# Designing a minibinder against AdhR

The target is the HTH-type transcriptional regulator AdhR, from Bacillota.

Target sequence: MLEFEISEVSKITKLKAHTLRYYESIGLIKDIKRNSAGKRIYTEQDLKWLEVINRLRETGMNISKMKEYARLRHMGDDTISERKNMMENHLESINREIKKLLEAKDYVENKIKIYNEMEEKINERGKQI

Starting binder sequence: SNMTQAQMAAVLFELNDEMNDLYDQAEDIAFPSSSPAAKAKIAPLLAKHKKSFKRYLVVAAEKGEDPDDVAGVQKNKDEMEAFLQ

Predicted complex (target, then binder):
């Protein structure tokens, strides 16, 4: 079983070491072992959990909601329905952001189309000289 | 300051990198216990960390950095101070 020190986890997860220590201090990650030298030792399972946290953070879940999700997960299978509901609500939030970006994309595409038409007119004038 | 968002992010990246390195050095010296000799070695590391922390707070406030990241940096500084207790 692979074991990782905090600097390795930081590189793998793209989380800063102070963030990893903070997540432990607030209970977002639990049961991090210390080796005989006092170094934090992470497992592959810890990395998988940090991947979930990273995905939730990247998609806009705040730390308060991530802590509640972590708390429910730690309680085990009795909370599966509550955790599902949290993910459904988060997905709805993600879908709202996608809609905003699609609308912005349409706006930018139209601007480019207009400038392409303007450039074509300028190039046609230059050819008629 | 007159920094762009990208410039502020780069400054915060370097400050975070330095502060985490200083924390790691202090933690290594503090294990297994903070003898008087260990505390004498940790004190200058904490002094450097505090300088970077002051600048981090200014730039983080101007950029509008994530409050949870700011809280994490603060917590780590407090933990370094505890190595001297």
């Amino acid at each position: 079983m692979l074991e990782f020190e905090i600097s390795e986890v930081s590189k793998i997860t793209k989380l800063k070491a102070h963030t990893l220590r903070y997540y432990e201090s607030i209970g977002l990650i639990k049961d991090i072992k210390r080796n005989s030298a006092g170094k934090r030792i992470y497992t592959e399972q810890d990395l998988k959990w940090l991947e979930v946290i990273n995905r939730l953070r990247e998609t806009g879940m705040n730390i308060s909601k991530m802590k509640e999700y972590a708390r429910l997960r730690h309680m085990g299978d009795d909370t599966i329905s509550e955790r599902k509901n949290m993910m459904e609500n988060h997905l709805e939030s993600i879908n709202r952001e996608i809609k905003k970006l699609l609308e912005a994309k349409d706006y930018v595409e139209n601007k480019i189309k207009i400038y392409n038409e303007m450039e074509e007119k300028i190039n046609e004038r230059g050819k008629q000289i | 300051s007159n920094m762009t968002q990208a410039q502020m992010a780069a400054v915060l990246f370097e400050l975070n990198d330095e502060m985490n390195d200083l924390y790691d050095q202090a933690e290594d010296i503090a294990f297994p216990s903070s003898s008087p000799a260990a505390k004498a070695k940790i004190a200058p590391l904490l002094a450097k960390h505090k300088k970077s922390f002051k600048r981090y707070l200014v730039v983080a406030a101007e950029k509008g950095e994530d409050p949870d990241d700011v809280a994490g940096v603060q917590k780590n500084k407090d933990e370094m101070e505890a190595f001297l207790q």

All structures and binding changes here come from computer prediction, and none has been measured.

## 1. Gly72 and Asn76

Checked in silico, a binder with isoleucine in place of Gly72 and methionine in place of Asn76 looks like a downgrade. In the binder's third helix, Gly72 grazes target His18 and Tyr22, while Asn76 hydrogen-bonds to target Arg21 and the His18 backbone. The mutant has no reliable bound model. Crowding or lost hydrogen bonds could be responsible, and the starting design remains the current lead.

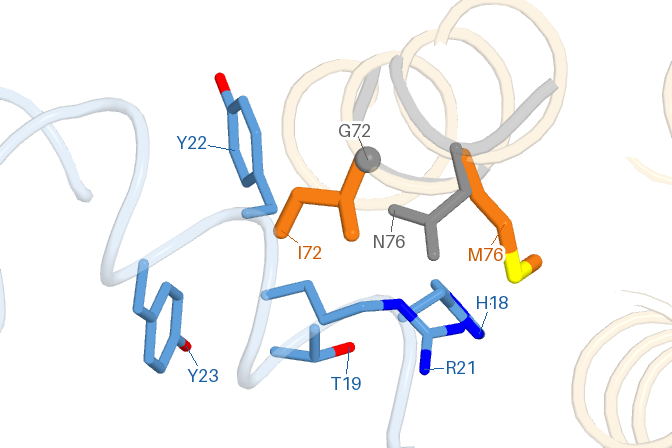
Isoleucine in place of Gly72 and methionine in place of Asn76, overlaid on the earlier pose, with old side chains gray, new ones orange, and target residues including His18, Arg21 and Tyr22 blue. Only one of the repeated predictions is pictured each time, with dashes for its possible hydrogen bonds; a bond that most other predictions lack is treated as absent in the text.

## 2. Asp68

Put simply, isoleucine in place of Asp68 is predicted to make this binder stick far less tightly. Asp68, in the third helix, rests against target Ile63. A hydrophobic replacement might seem to suit that neighbor, but the mutant cannot be placed with confidence, and the contacts do not explain the drop.

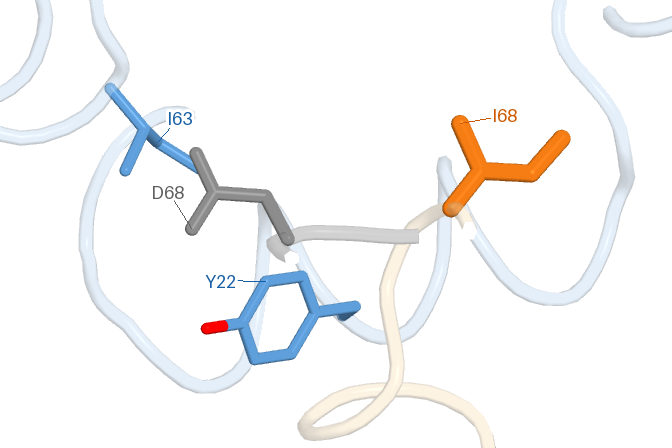
Isoleucine in place of Asp68, overlaid on the earlier pose beside target Tyr22 and Ile63.

## 3. Glu27

The design with tyrosine in place of Glu27 is predicted to bind far less tightly than the current lead. Glu27, in the first helix, forms salt bridges with target Arg34 and Arg40. Where the tyrosine would sit is uncertain, but a bulky, neutral ring may fit poorly between these arginines.

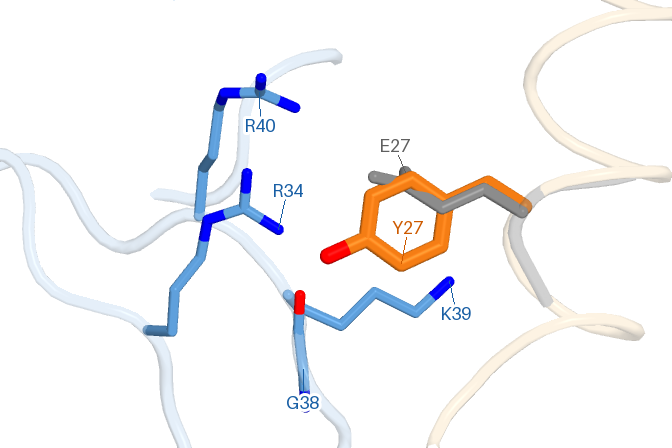
Tyrosine in place of Glu27, overlaid on the earlier pose near target Arg34 and Arg40.

## 4. Asn20 and Ala71

With serine in place of Asn20 and valine in place of Ala71, computed binding decreases. Asn20, in the first helix, lies against target Ala17 and hydrogen-bonds to His18 and Arg21; Ala71, in the third, touches target Tyr22. The new contacts are unresolved. Serine may be too short to keep those bonds, or valine too bulky beside the ring.

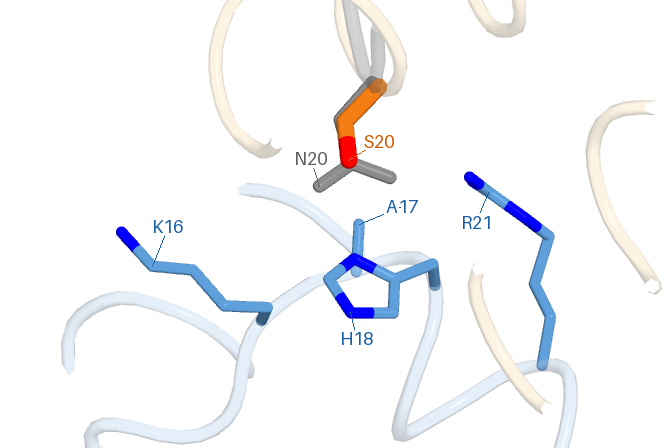
Serine in place of Asn20, overlaid on the earlier pose near target Ala17, His18 and Arg21.

## 5. Phe31 and Asp69

Glutamate in place of Phe31 and tryptophan in place of Asp69 greatly reduce predicted target engagement. The binder's loop residue Phe31 covers target Ser36, Ala37 and Gly38, while Asp69, in the third helix, brushes target His18 and Thr19. No dependable arrangement emerges for the mutant. Removing one ring or making room for the other could each be costly.

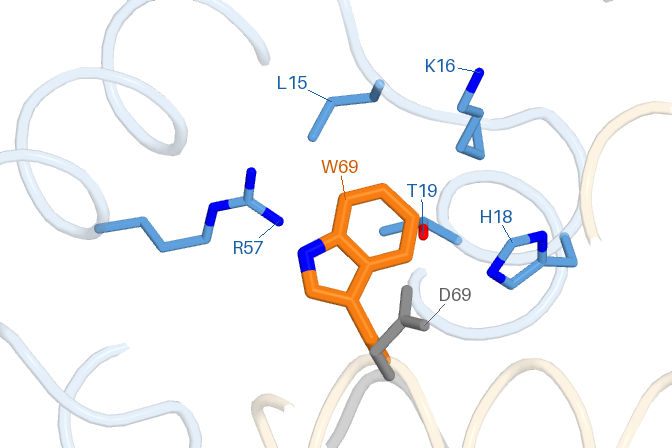
Tryptophan in place of Asp69, overlaid on the earlier pose near target His18, Thr19 and Arg57.

## 6. Asn20

In silico, tryptophan in place of Asn20 looks like a major downgrade. The small amide hydrogen-bonds to target Arg21 and His18, including the histidine's backbone. The mutant's placement is uncertain, but a large indole probably cannot reproduce that network.

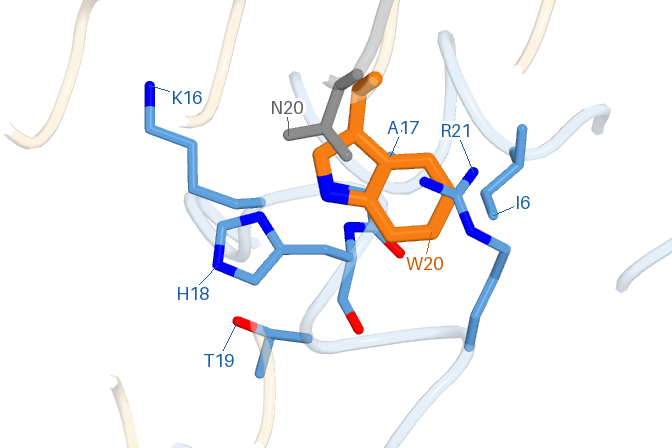
Tryptophan in place of Asn20, overlaid on the earlier pose near target Ala17, His18 and Arg21.

## 7. Tyr23

Glutamate in place of Tyr23 is expected to make the binder stick much less tightly. This first-helix tyrosine lies against target Arg21. Glutamate could in principle pair with arginine, yet no trustworthy bound model results, suggesting that the ring's broad surface matters more here than an opposite charge.

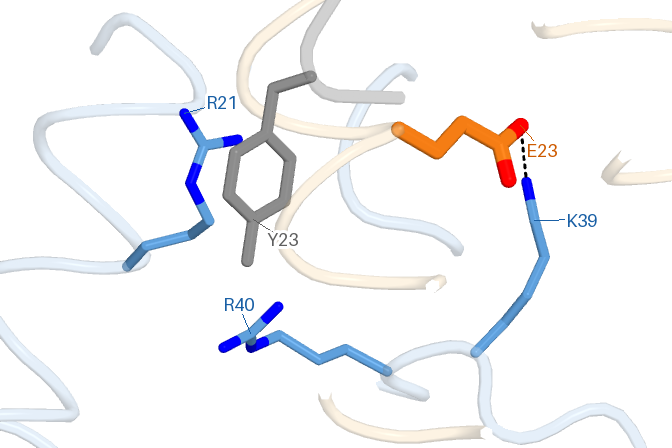
Glutamate in place of Tyr23, with target Arg21, Lys39 and Arg40.

## 8. Phe13

The design with aspartate in place of Phe13 is predicted to bind more tightly than the current lead. In the first helix, phenylalanine leans on Lys16, a target loop residue, whereas aspartate forms a salt bridge with it. Charge pairing seems to suit this lysine better, and this design becomes the current lead.

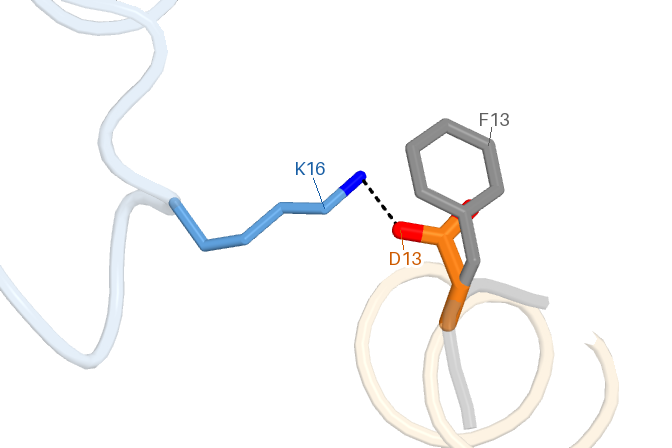
Aspartate in place of Phe13, with target Lys16.

## 9. Asp24 and Asp28

With histidine in place of Asp24 and glutamate in place of Asp28, computed binding falls sharply. These first-helix aspartates form salt bridges with target Arg21 and Lys39, respectively. One mutation removes a negative charge and the other extends its reach, but without a reliable mutant structure or separate tests, neither can take the blame.

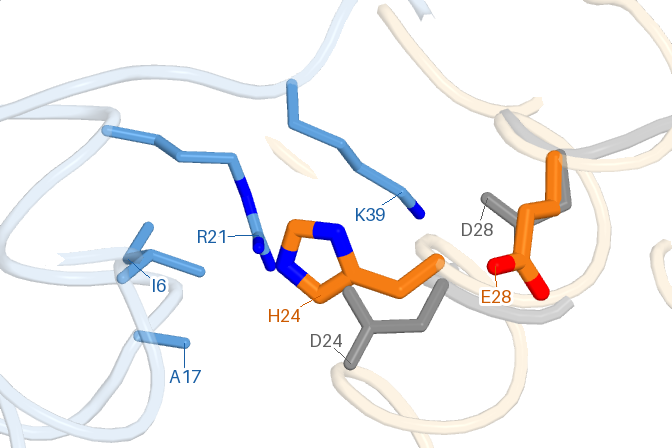
Histidine in place of Asp24 and glutamate in place of Asp28, overlaid on the earlier pose near target Arg21 and Lys39.

## 10. Asn16 and Asp68

Serine in place of Asn16 and isoleucine in place of Asp68 improve predicted target engagement. Position 16, in the first helix, shifts its contact from target His18 to Lys16, and Ile68 meets target Arg57 as well as Ile63. Binder Asp69 gains a hydrogen bond to target Thr19. Meanwhile, binder Asp24 loses its salt bridge to target Arg21, Phe31 its contact with target Ser36, and Asn76 its bond to the target's His18 backbone.

The same isoleucine fares badly in design 2, so its effect apparently depends on context, perhaps on Asp13 or Ser16. Both mutations carry forward into the current lead.

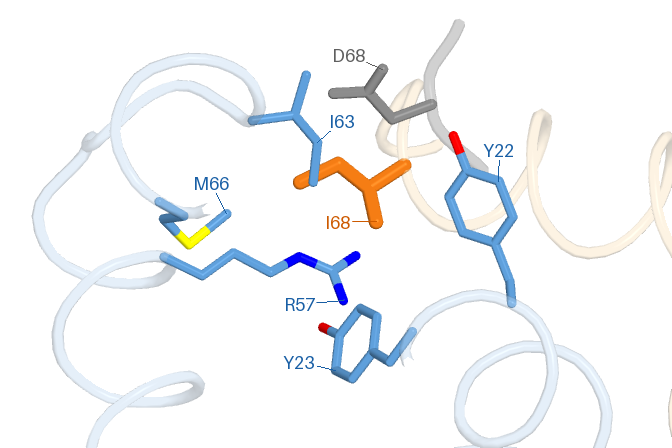
Isoleucine in place of Asp68, with target Tyr22, Tyr23, Arg57, Ile63 and Met66.

## 11. Asp69

Checked in silico, glutamate in place of Asp69 looks like a wash. Both acids hydrogen-bond to target Thr19 and pair with target Arg57, which may explain the tolerance. Glutamate adds a hydrogen bond to target His18 without evident benefit, so Asp69 stays.

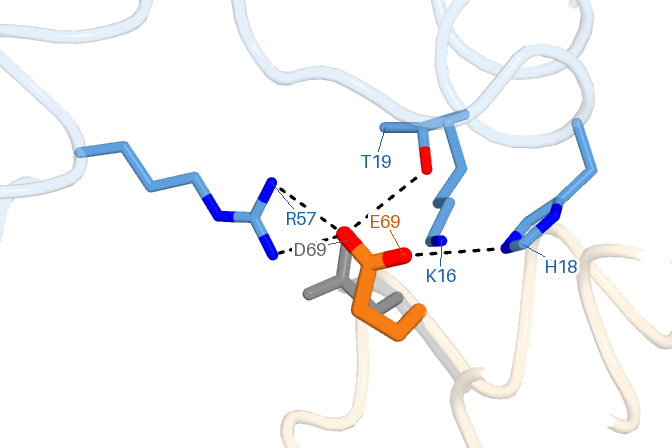
Glutamate in place of Asp69, with target His18, Thr19 and Arg57.

## 12. Glu27

Glutamine in place of Glu27 is predicted to leave the binder sticking about as before. In the current lead, Glu27 only skims target Arg34, Lys39 and Arg40. Glutamine does likewise and also brushes target Gly38, while binder Phe31 regains target Ser36. Set beside design 3, this suggests that shape matters more than charge here. Glu27 stays.

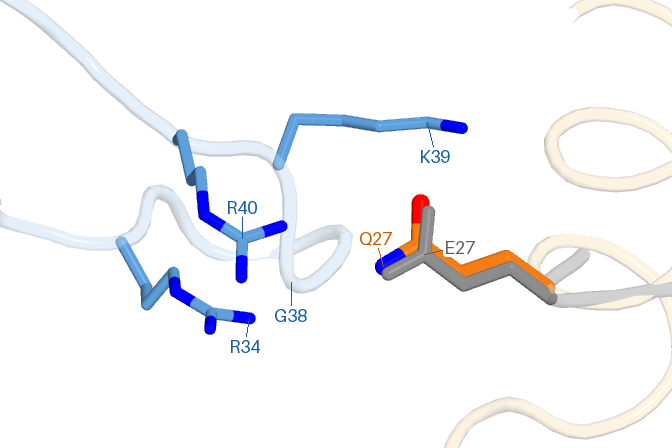
Glutamine in place of Glu27, with target Arg34, Gly38, Lys39 and Arg40.

## 13. Gly72

The design with asparagine in place of Gly72 is predicted to bind far less tightly than the current lead. Glycine sits just within reach of target His18 and Tyr22, and the mutant finds no convincing fit. As with isoleucine in design 1, there may be too little room for the side chain.

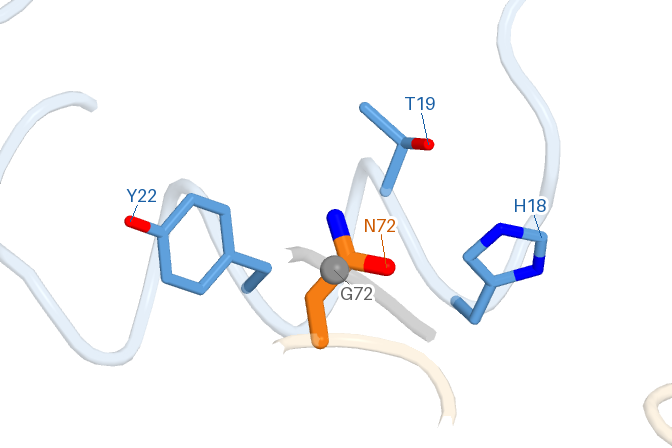
Asparagine in place of Gly72, with target His18, Thr19 and Tyr22.

## 14. Val73 and Lys75

With isoleucine in place of Val73 and tyrosine in place of Lys75, computed binding drops steeply. From the third helix, Val73 presses against target His18 and Lys75 against target Tyr22. Extra bulk at either position might hold the helices apart, although the new contacts cannot be established.

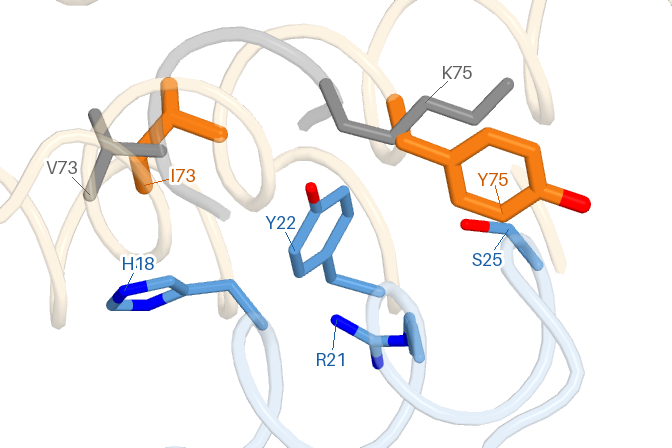
Isoleucine in place of Val73 and tyrosine in place of Lys75, with target His18, Arg21, Tyr22 and Ser25.

## 15. Ser16 and Phe31

Asparagine in place of Ser16 and glutamate in place of Phe31 greatly reduce predicted target engagement. Asn16 keeps the contact with target Lys16 and adds packing and a hydrogen bond with target His18. Glu31, however, gives up the ring's contacts with target Ala37 and Gly38 and scarcely reaches Arg34. That lost packing is a plausible cause, though neither mutation is tested alone.

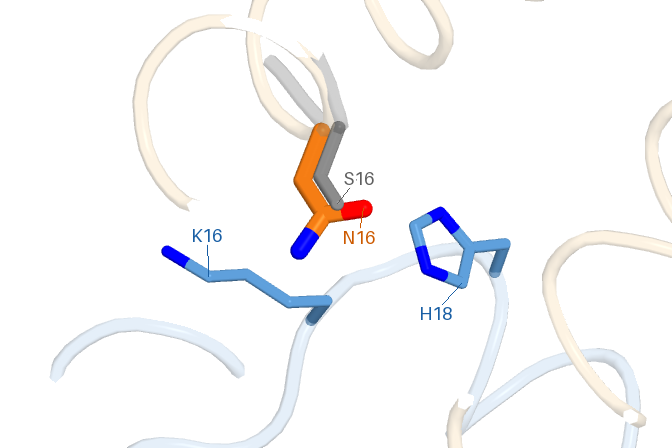
Asparagine in place of Ser16, with target Lys16 and His18.

## 16. Asp13 and Phe31

In silico, tryptophan in place of Asp13 together with leucine in place of Phe31 looks like a severe downgrade. Tryptophan cannot keep the salt bridge to target Lys16, and leucine lacks the flat face that phenylalanine offers target Ala37 and Gly38. Either could matter, and the mutant's bound geometry is uncertain.

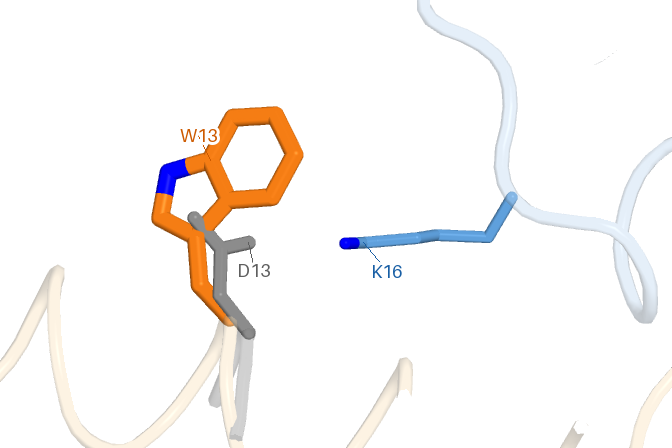
Tryptophan in place of Asp13, overlaid on the earlier pose beside target Lys16.

## 17. Asp17

Put simply, glutamate in place of Asp17 leaves the predicted grip about unchanged. This first-helix aspartate forms a salt bridge with target Lys16, whereas glutamate makes no lasting contact. The bridge may be dispensable because binder Asp13 also pairs with that lysine. Asp17 stays.

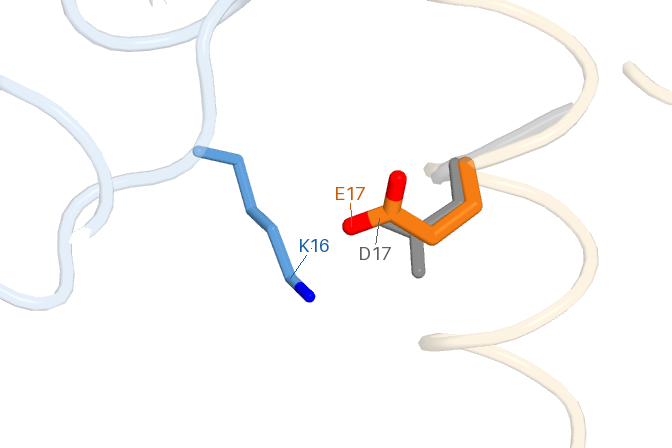
Glutamate in place of Asp17, with target Lys16.

## 18. Lys75

The design with asparagine in place of Lys75 is predicted to bind more tightly than the current lead. Asparagine still lies against target Tyr22 and adds a hydrogen bond to target Ser25. Elsewhere, binder Glu79 gains a salt bridge with target Arg40 and Phe31 recovers target Ser36, while Asn20 loses touch with target Ala17. A short, neutral amide probably suits this arginine-rich surface better than a long, positive side chain. This design becomes the current lead.

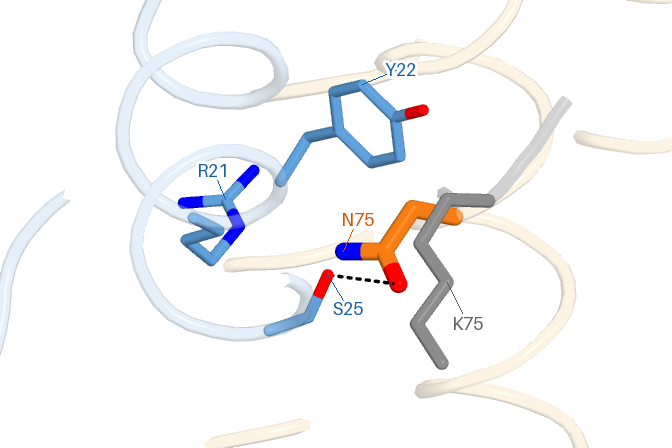
Asparagine in place of Lys75, with target Arg21, Tyr22 and Ser25.

## 19. Asn20

With leucine in place of Asn20, computed binding decreases. Leucine nestles against target Ala17 and His18 but cannot make the amide's hydrogen bonds to His18 and Arg21. Binder Glu79 gains a salt bridge with target Arg21, and Ile68 loses contact with target Tyr22. Together with designs 4 and 6, this points to a need for well-placed hydrogen bonds, and Asn20 stays.

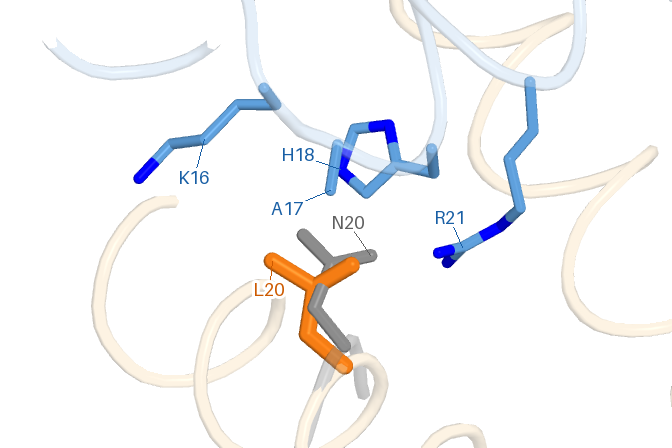
Leucine in place of Asn20, with target Lys16, Ala17, His18 and Arg21.

## The best design

Design 18 ranks highest, with far better predicted binding than the start. It carries aspartate in place of Phe13, serine in place of Asn16, isoleucine in place of Asp68 and asparagine in place of Lys75.

Final binder sequence: SNMTQAQMAAVLDELSDEMNDLYDQAEDIAFPSSSPAAKAKIAPLLAKHKKSFKRYLVVAAEKGEDPIDVAGVQNNKDEMEAFLQ

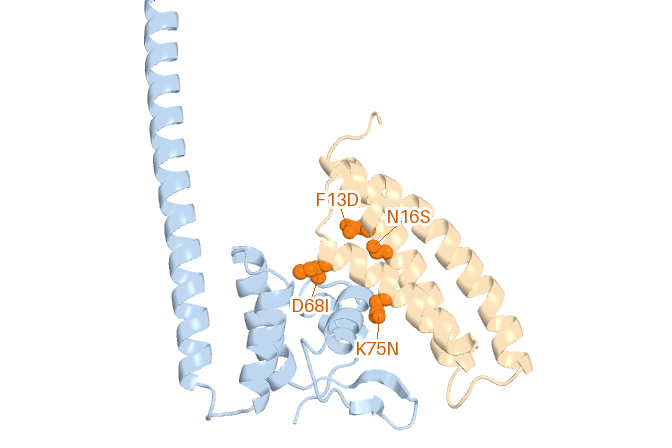
The final complex, with the target pale blue, the binder pale orange and the side chains that differ from the start as orange spheres.

## What AdhR wants from a binder

Along the binder's first helix, the predictions favor an acid at 13 for target Lys16, asparagine at 20 for target His18 and Arg21, and an aromatic ring at 23 against that arginine. Acids at 27 and 28 meet target Arg34, Lys39 and Arg40, though glutamine also serves at 27. Phenylalanine at 31 covers target Ser36 through Gly38 and seems worth keeping, although it is only ever replaced alongside another mutation.

Along the third helix, they favor either acid at 69 for target Thr19 and Arg57, glycine at 72, and asparagine at 75 for target Tyr22 and Ser25, with binder Asn76 bonding to target Arg21. Isoleucine at 68 fits against target Tyr22, Tyr23, Arg57 and Ile63, but is favored only in designs that also carry Asp13 and Ser16.

The predictions argue against bulk at binder positions 27 and 72, replacing the amide at 20, and trading the ring at 23 or 31 for an acid simply because the target surface is positive.